The target is a VapC45 PIN like domain-containing protein from Alphaproteobacteria.

Target sequence: MRVRADEHIAPAIVQAIGEIAASDGFELTSVLVEGFGGSTDVHWITAFAKDGGHAILTADTDFLKQPPQVQAVERTGLKVIHLPSGWANASRAIQAGHLMIWWRRIEEQLSAMKPRECFTTPFSVNDAAPLRKVAIDFQAMGKKAKKANRVGRSASR

Starting minibinder sequence: SSEKRRELYNKMVEKFRKAFNELFKDLEEGGDYDEKTEELMKKLEELLEEFLELVEELKKKRR

Here is the predicted structure of the unmutated complex.
């Protein structure tokens, strides 16, 4: 199971989880360490899936609100783990501790979930609680993406 | 080394869990950010530094 963390998760935290917490059969890498710094989300998601990647770990609170990102998930079939609201605003110590506590549950969820599904971790220390499924409206996001693409072409910018 | 890595991971998880429980208990009882909250945040920062140092040691042994 190959998991890629987006640029909103500090590379030092991603590397630490990958070195100490990741079980055999799991790999966690950072988009920034893999040389995709400055790439659009669509670009690195597409490249990652083509290279045999399985899942995204994101702390971007707007990720599921961005039609291009949602369309990329639909096209690639990647699984999504979304860190909870407020996580990105917490200190690095809280971020690291939360991921450390929840990583085993994230692995269990990744093994059980289907392609294109999204689950979010609770922002708590009670790692016996289940991750929560987040619904993705791919049809609605597809309509928004088509509308945005026409506006972008018309603006010629 | 895999067993040792698992043991280190479990120990760090418990240290973080204990530190978080202390912080959340303090916030429930006091309600506001105060001197005790600042002390607990410093403990968390020290724990992060310990964690990153441990990871660097593990990386060196694997090389």
């Amino acid at each position: 199971m190959r998991v890629r963390a987006d640029e909103h998760i500090a590379p030092a935290i991603v590397q630490a989880i990958g070195e100490i917490a990741a079980s055999d059969g799991f790999e966690l890498t950072s988009v920034l360490v893999e040389g995709f710094g400055g790439s659009t989300d669509v670009h690195w998601i597409t490249a990652f899936a083509k290279d045999g990647g399985h899942a995204i770990l994101t702390a971007d609170t707007d990720f599921l609100k961005q039609p291009p990102q949602v369309q990329a998930v639909e096209r690639t079939g990647l699984k999504v783990i979304h860190l909870p609201s407020g996580w990105a605003n917490a200190s690095r110590a809280i971020q690291a501790g939360h991921l450390m506590i929840w990583w085993r549950r994230i692995e269990e969820q990744l093994s059980a979930m289907k392609p294109r599904e999204c689950f979010t971790t609770p922002f708590s220390v009670n790692d016996a609680a289940p991750l929560r499924k987040v619904a993705i409206d791919f049809q609605a996001m597809g309509k928004k993406a088509k509308k945005a693409n026409r506006v972008g072409r018309s603006a010629s910018r | 080394s895999s067993e040792k890595r698992r043991e280190l991971y479990n120990k760090m998880v418990e240290k973080f869990r204990k530190a978080f429980n202390e912080l959340f208990k303090d916030l429930e009882e006091g309600g506001d950010y105060d001197e005790k909250t600042e002390e607990l945040m410093k403990k968390l920062e020290e724990l992060l530094e310990e964690f990153l140092e441990l990871v660097e040691e593990l990386k060196k042994k694997r090389r």

Every structure and change in binding described here is a computed prediction, not a measurement.

## Candidate 1: valine 55 to aspartate

What does mutating valine 55 to aspartate do to binding?

Prediction: It impairs it severely.

In the starting design, our parent sequence, Val55 sits on the binder's second helix against the target's Ala16, Glu19 and Ile20. With aspartate, the model cannot place the binder reliably, so there are no new contacts to inspect. A negative charge is probably costly to bury between nonpolar side chains and an acidic glutamate. Val55 stays.

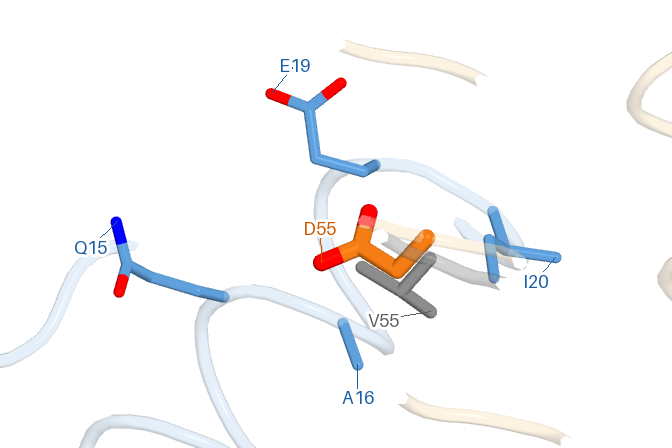
Valine 55 to aspartate, with the old side chain in gray, the new one in orange and the target's Gln15, Ala16, Glu19 and Ile20 in blue. Throughout, dashed lines are the polar contacts of just the one model drawn; the text follows the consensus of the predictions, so the two can differ.

## Candidate 2: lysine 18 to threonine

Would changing lysine 18 to threonine improve on the parent sequence?

Prediction: No, it's a lateral move.

Position 18 is on the binder's first helix, and neither residue keeps up a contact with the target. That may be why losing the charge and shortening the side chain matter so little. The mutation is not kept.

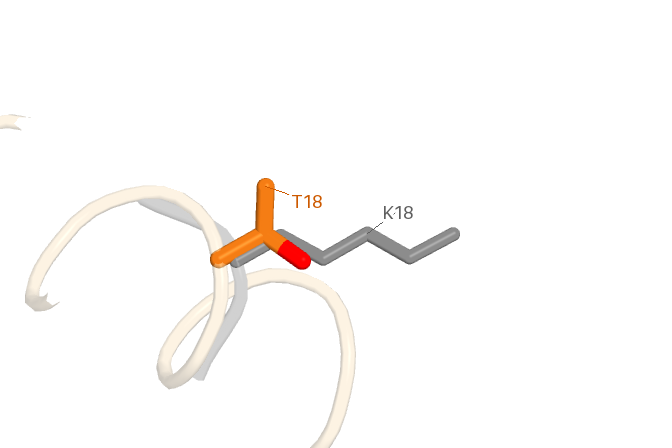
Lysine 18 to threonine, with no target residue near enough to draw.

## Candidate 3: phenylalanine 51 to isoleucine

If we mutate phenylalanine 51 to isoleucine, do we lose affinity?

Prediction: No, affinity holds about steady.

From the second helix, Phe51 reaches the target's Ala16, Ile20, Ala96 and Met100. The smaller isoleucine retains only Met100. The binder's Leu54 and Leu58 also slip off target Ile20, while its Val55 picks up target Gln15. The contacts don't readily explain why these losses are tolerated. The parent sequence keeps Phe51.

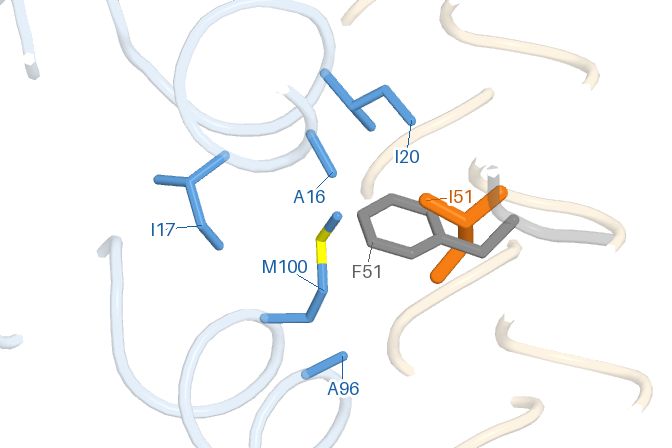
Phenylalanine 51 to isoleucine, with the target's Ala16, Ile17, Ile20, Ala96 and Met100.

## Candidate 4: arginine 5 to asparagine

How does changing arginine 5 to asparagine affect affinity for the target?

Prediction: It lowers it.

Arg5, early in the first helix, lies against the target's Ile20. Asparagine trades that contact for a hydrogen bond to the backbone of target Glu19, and the binder's Leu52 settles against target Ala12. Arginine has a long hydrocarbon stem beneath its charge, and the new contacts seem not to make up for the cover it gives Ile20. Arg5 remains.

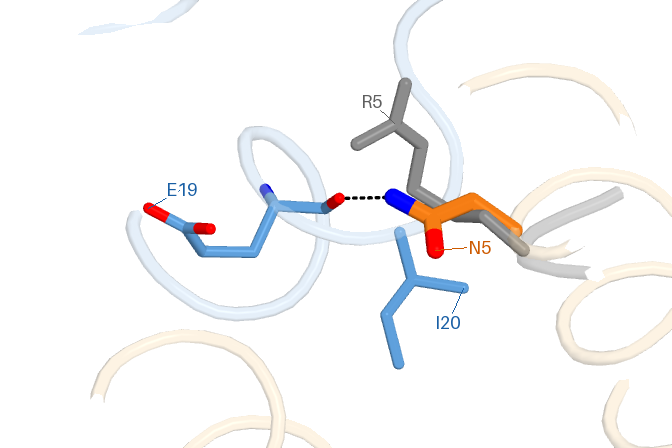
Arginine 5 to asparagine, beside the target's Glu19 and Ile20.

## Candidate 5: leucine 48 to arginine

What does leucine 48 to arginine mean for binding?

Prediction: It weakens it greatly.

Leu48, on the second helix, rests on the target's Arg92 and Ala93. Arginine keeps both and adds Ala96, although the binder's Arg5 loses target Ile20. The likely trouble is a positive charge placed right beside the target's own Arg92. Touching more residues is little help if the chemistry is mismatched, and this candidate is dropped.

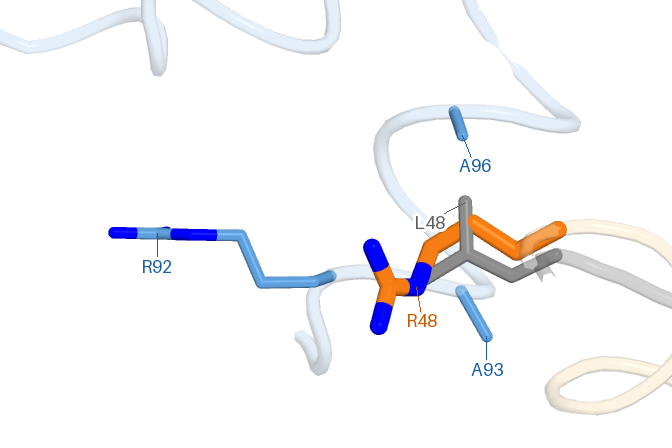
Leucine 48 to arginine, with the target's Arg92, Ala93 and Ala96.

## Candidate 6: valine 13 to leucine

Would swapping the parent sequence for the valine 13 to leucine variant give us a better binder?

Prediction: No, it's a setback.

Both side chains reach from the first helix to the target's Met100 and Ile101. With leucine, the binder's Leu54 also loses touch with target Ile20. Space may be tight at position 13, so that an extra carbon nudges the binder out of place. We stay with Val13.

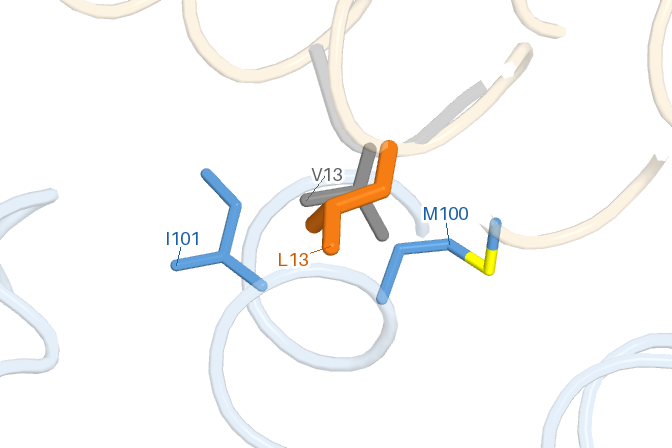
Valine 13 to leucine, beside the target's Met100 and Ile101.

## Candidate 7: leucine 52 to tyrosine

Does mutating leucine 52 to tyrosine cost us affinity?

Prediction: No, it stays about the same.

Leu52, on the second helix, only grazes the target's Ala12 and Ala16. The larger tyrosine makes fuller contact with both, yet brings no clear predicted benefit, perhaps because this spot lies at the rim of the interface. The parent sequence is unchanged.

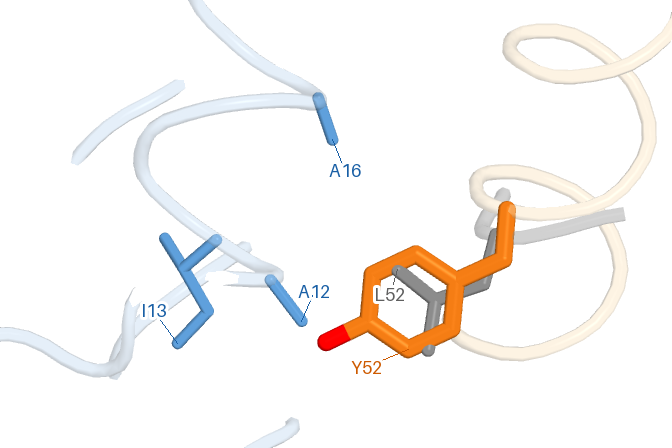
Leucine 52 to tyrosine, with the target's Ala12, Ile13 and Ala16.

## Candidate 8: phenylalanine 20 to alanine

What happens to affinity when we change phenylalanine 20 to alanine?

Prediction: It falls sharply.

The ring of Phe20, on the first helix, nestles among the target's Ile94, Gly97, Ile101 and Val125. Alanine's methyl group just brushes Val125, presumably leaving this hydrophobic patch unfilled. The binder's Arg6 no longer sits close to the like charge of target Arg104, but any relief is apparently too small to compensate. Phe20 is retained.

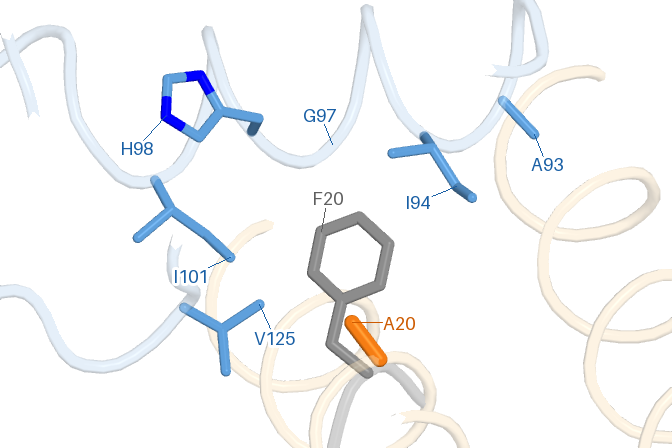
Phenylalanine 20 to alanine, among the target's Ala93, Ile94, Gly97, His98, Ile101 and Val125.

## Candidate 9: leucine 48 to methionine

How does binding respond to leucine 48 to methionine?

Prediction: It hardly changes.

Methionine preserves leucine's contacts with the target's Arg92 and Ala93 and extends to Ile13, while the binder's Leu54 comes away from target Ile20. Set beside the arginine candidate, this suggests that position 48 accepts a longer side chain if it is nonpolar. With no clear gain, Leu48 stays.

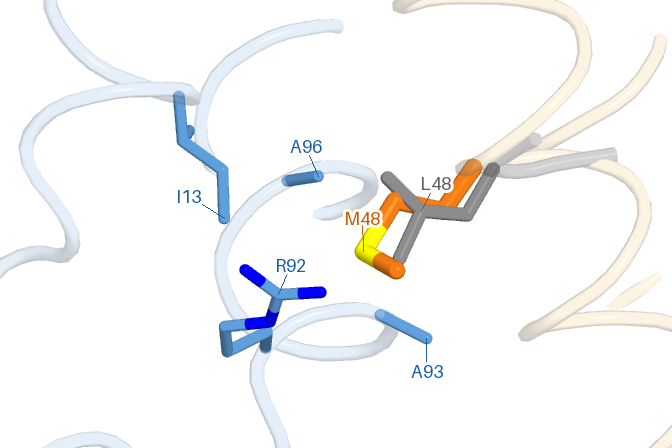
Leucine 48 to methionine, with the target's Ile13, Arg92, Ala93 and Ala96.

## Candidate 10: asparagine 10 to glutamine

Is the asparagine 10 to glutamine variant a step up from the parent sequence?

Prediction: No, it's a step sideways.

Asn10, on the first helix, forms a hydrogen bond with the target's Arg104. Glutamine carries the same amide one carbon farther out and finds no lasting partner on the target. The bond seems to be worth little, as is common where water can take its place. We keep Asn10.

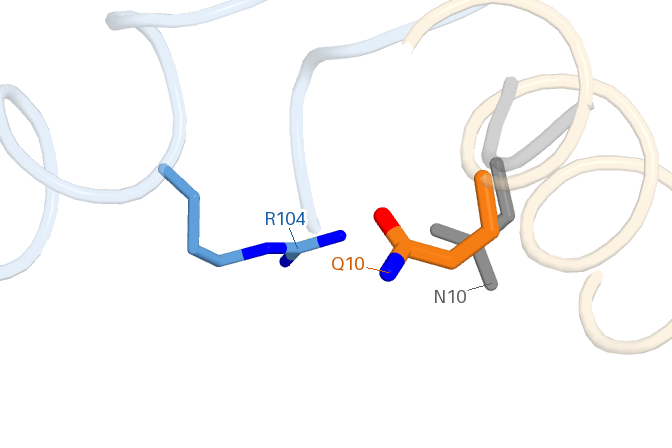
Asparagine 10 to glutamine, near the target's Arg104.

## Candidate 11: methionine 41 to proline

If we change methionine 41 to proline, do we give up affinity?

Prediction: Yes, affinity drops.

Met41, on the second helix, leans on the target's Ile94. Proline loses that contact, and the binder's Leu54 loses target Ile20. Proline also lacks the backbone amide hydrogen that helps hold a helix together, so the cost could come from lost packing, a distorted helix or both. This mutation is set aside.

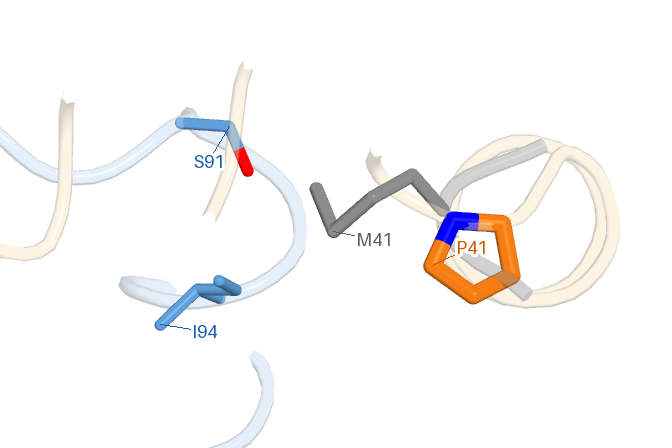
Methionine 41 to proline, near the target's Ser91 and Ile94.

## Candidate 12: alanine 19 to serine

What does mutating alanine 19 to serine do to affinity?

Prediction: It leaves it essentially unchanged.

Although it is next to Phe20 on the binder's first helix, position 19 has no consistent contact with the target as either residue. A small added hydroxyl appears harmless there, and the parent sequence carries on with Ala19.

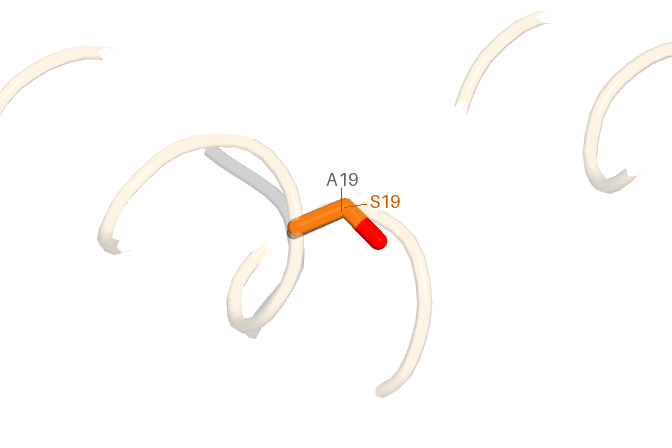
Alanine 19 to serine, with no target residue close enough to show.

## Candidate 13: valine 55 to alanine

What is the effect of valine 55 to alanine on binding?

Prediction: It improves it.

Alanine still touches the same target residues as valine: Ala16, Glu19 and Ile20. Its neighbors on the second helix gain contacts, with Phe51 meeting target Ile17, Leu52 meeting target Ala12 and Leu58 meeting target Glu19. A smaller, helix-friendly side chain plausibly lets this stretch sit closer, without the charge that aspartate brings. Ala55 joins the parent sequence.

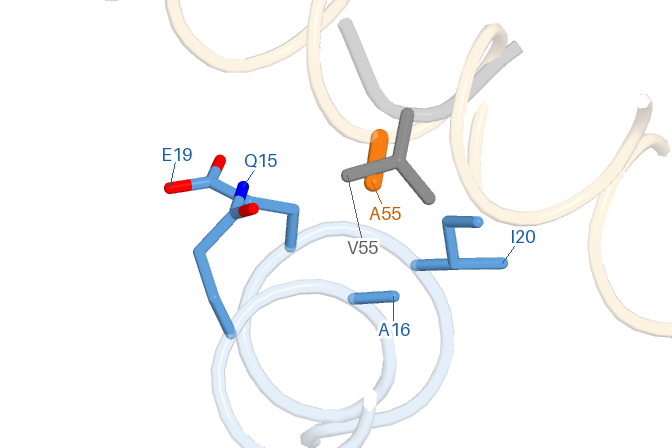
Valine 55 to alanine, with the target's Gln15, Ala16, Glu19 and Ile20.

## Candidate 14: phenylalanine 24 to threonine

Would changing phenylalanine 24 to threonine improve the new parent sequence?

Prediction: No, the two come out about even.

Phe24, on the first helix, touches the target's Val125, and threonine gives up that contact. This ring seems far less important than the binder's Phe20, a helical turn away, which also covers Val125. The mutation is not carried forward.

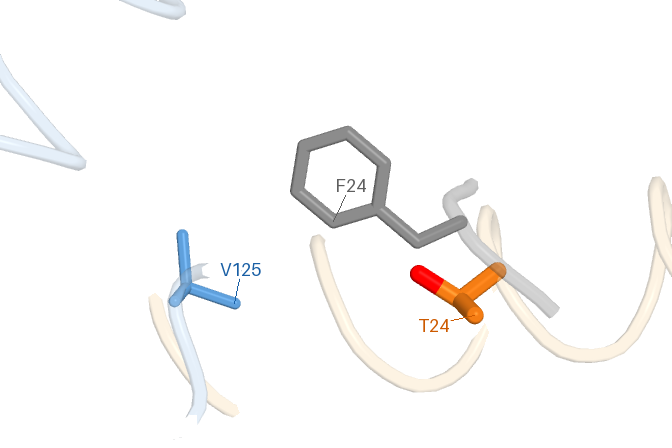
Phenylalanine 24 to threonine, near the target's Val125.

## Candidate 15: valine 13 to alanine

Do we lose affinity by mutating valine 13 to alanine?

Prediction: No, we gain it.

Valine sits against the target's Met100 and Ile101, whereas alanine only skims them, and the binder's Tyr9 stops packing against target Arg104. These thinner contacts don't account for the predicted gain. Since leucine does worse here and alanine better, relief from crowding is a reasonable guess, perhaps helped by alanine's preference for helices. The parent sequence now has Ala13 as well as Ala55.

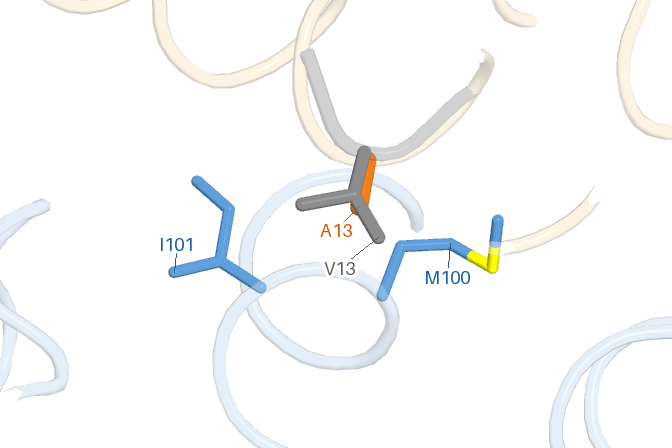
Valine 13 to alanine, beside the target's Met100 and Ile101.

## Candidate 16: phenylalanine 20 to methionine

What does changing phenylalanine 20 to methionine do to affinity for the target?

Prediction: It raises it.

In the current parent sequence, Phe20 contacts the target's Ile94, Gly97, His98, Ile101 and Val125. Methionine keeps all but Ile94. Elsewhere on the first helix, Ser2 gains a hydrogen bond to target Asp24, Tyr9 returns to target Arg104 and Asn21 meets target Val125. Unlike alanine, methionine is large enough to cover the patch, and its flexibility may let the helix settle better than a rigid ring does. Met20 is kept.

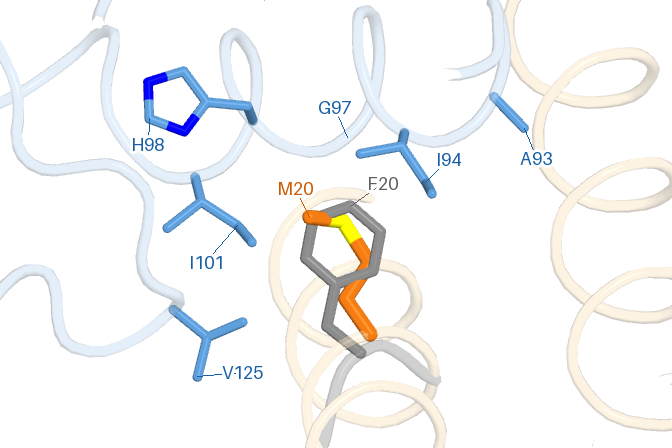
Phenylalanine 20 to methionine, among the target's Ala93, Ile94, Gly97, His98, Ile101 and Val125.

## What this target wants from a binder

The best design combines valine 55 to alanine, valine 13 to alanine and phenylalanine 20 to methionine. It is predicted to bind far better than the starting design, and its interface is modelled with confidence.

Final sequence: SSEKRRELYNKMAEKFRKAMNELFKDLEEGGDYDEKTEELMKKLEELLEEFLELAEELKKKRR

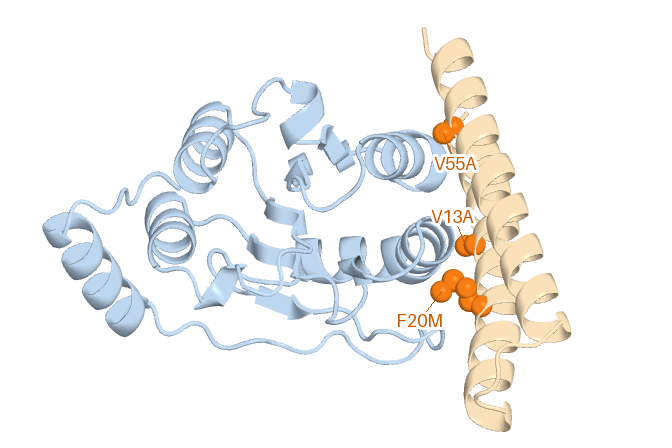
The whole final complex, with the target in pale blue, the binder in pale orange and the side chains that differ from the start as orange spheres.

The predictions favor two helices laid over a largely nonpolar surface. On the binder's first helix, Tyr9, Met12, Ala13 and Phe16 gather around target Met100, while Met20 covers the patch around target Gly97, Ile101 and Val125. On the second, Leu48 rests on target Arg92 and Ala93, and Phe51, Leu54, Ala55 and Leu58 surround target Ile20.

Side-chain size has to suit each spot. Binder position 20 favors a sizeable hydrophobic residue, with methionine the best of those tried, while positions 13 and 55 favor a small alanine. Position 48 takes leucine or methionine, and position 5 prefers long arginine to short asparagine. The mutations tried at positions 10, 18, 19, 24, 51 and 52 make little predicted difference, even where contacts come or go.

The predictions argue most strongly against a negative charge at binder position 55, a positive charge at 48 and cutting position 20 down to alanine. They also disfavor extra bulk at 13 and proline at 41.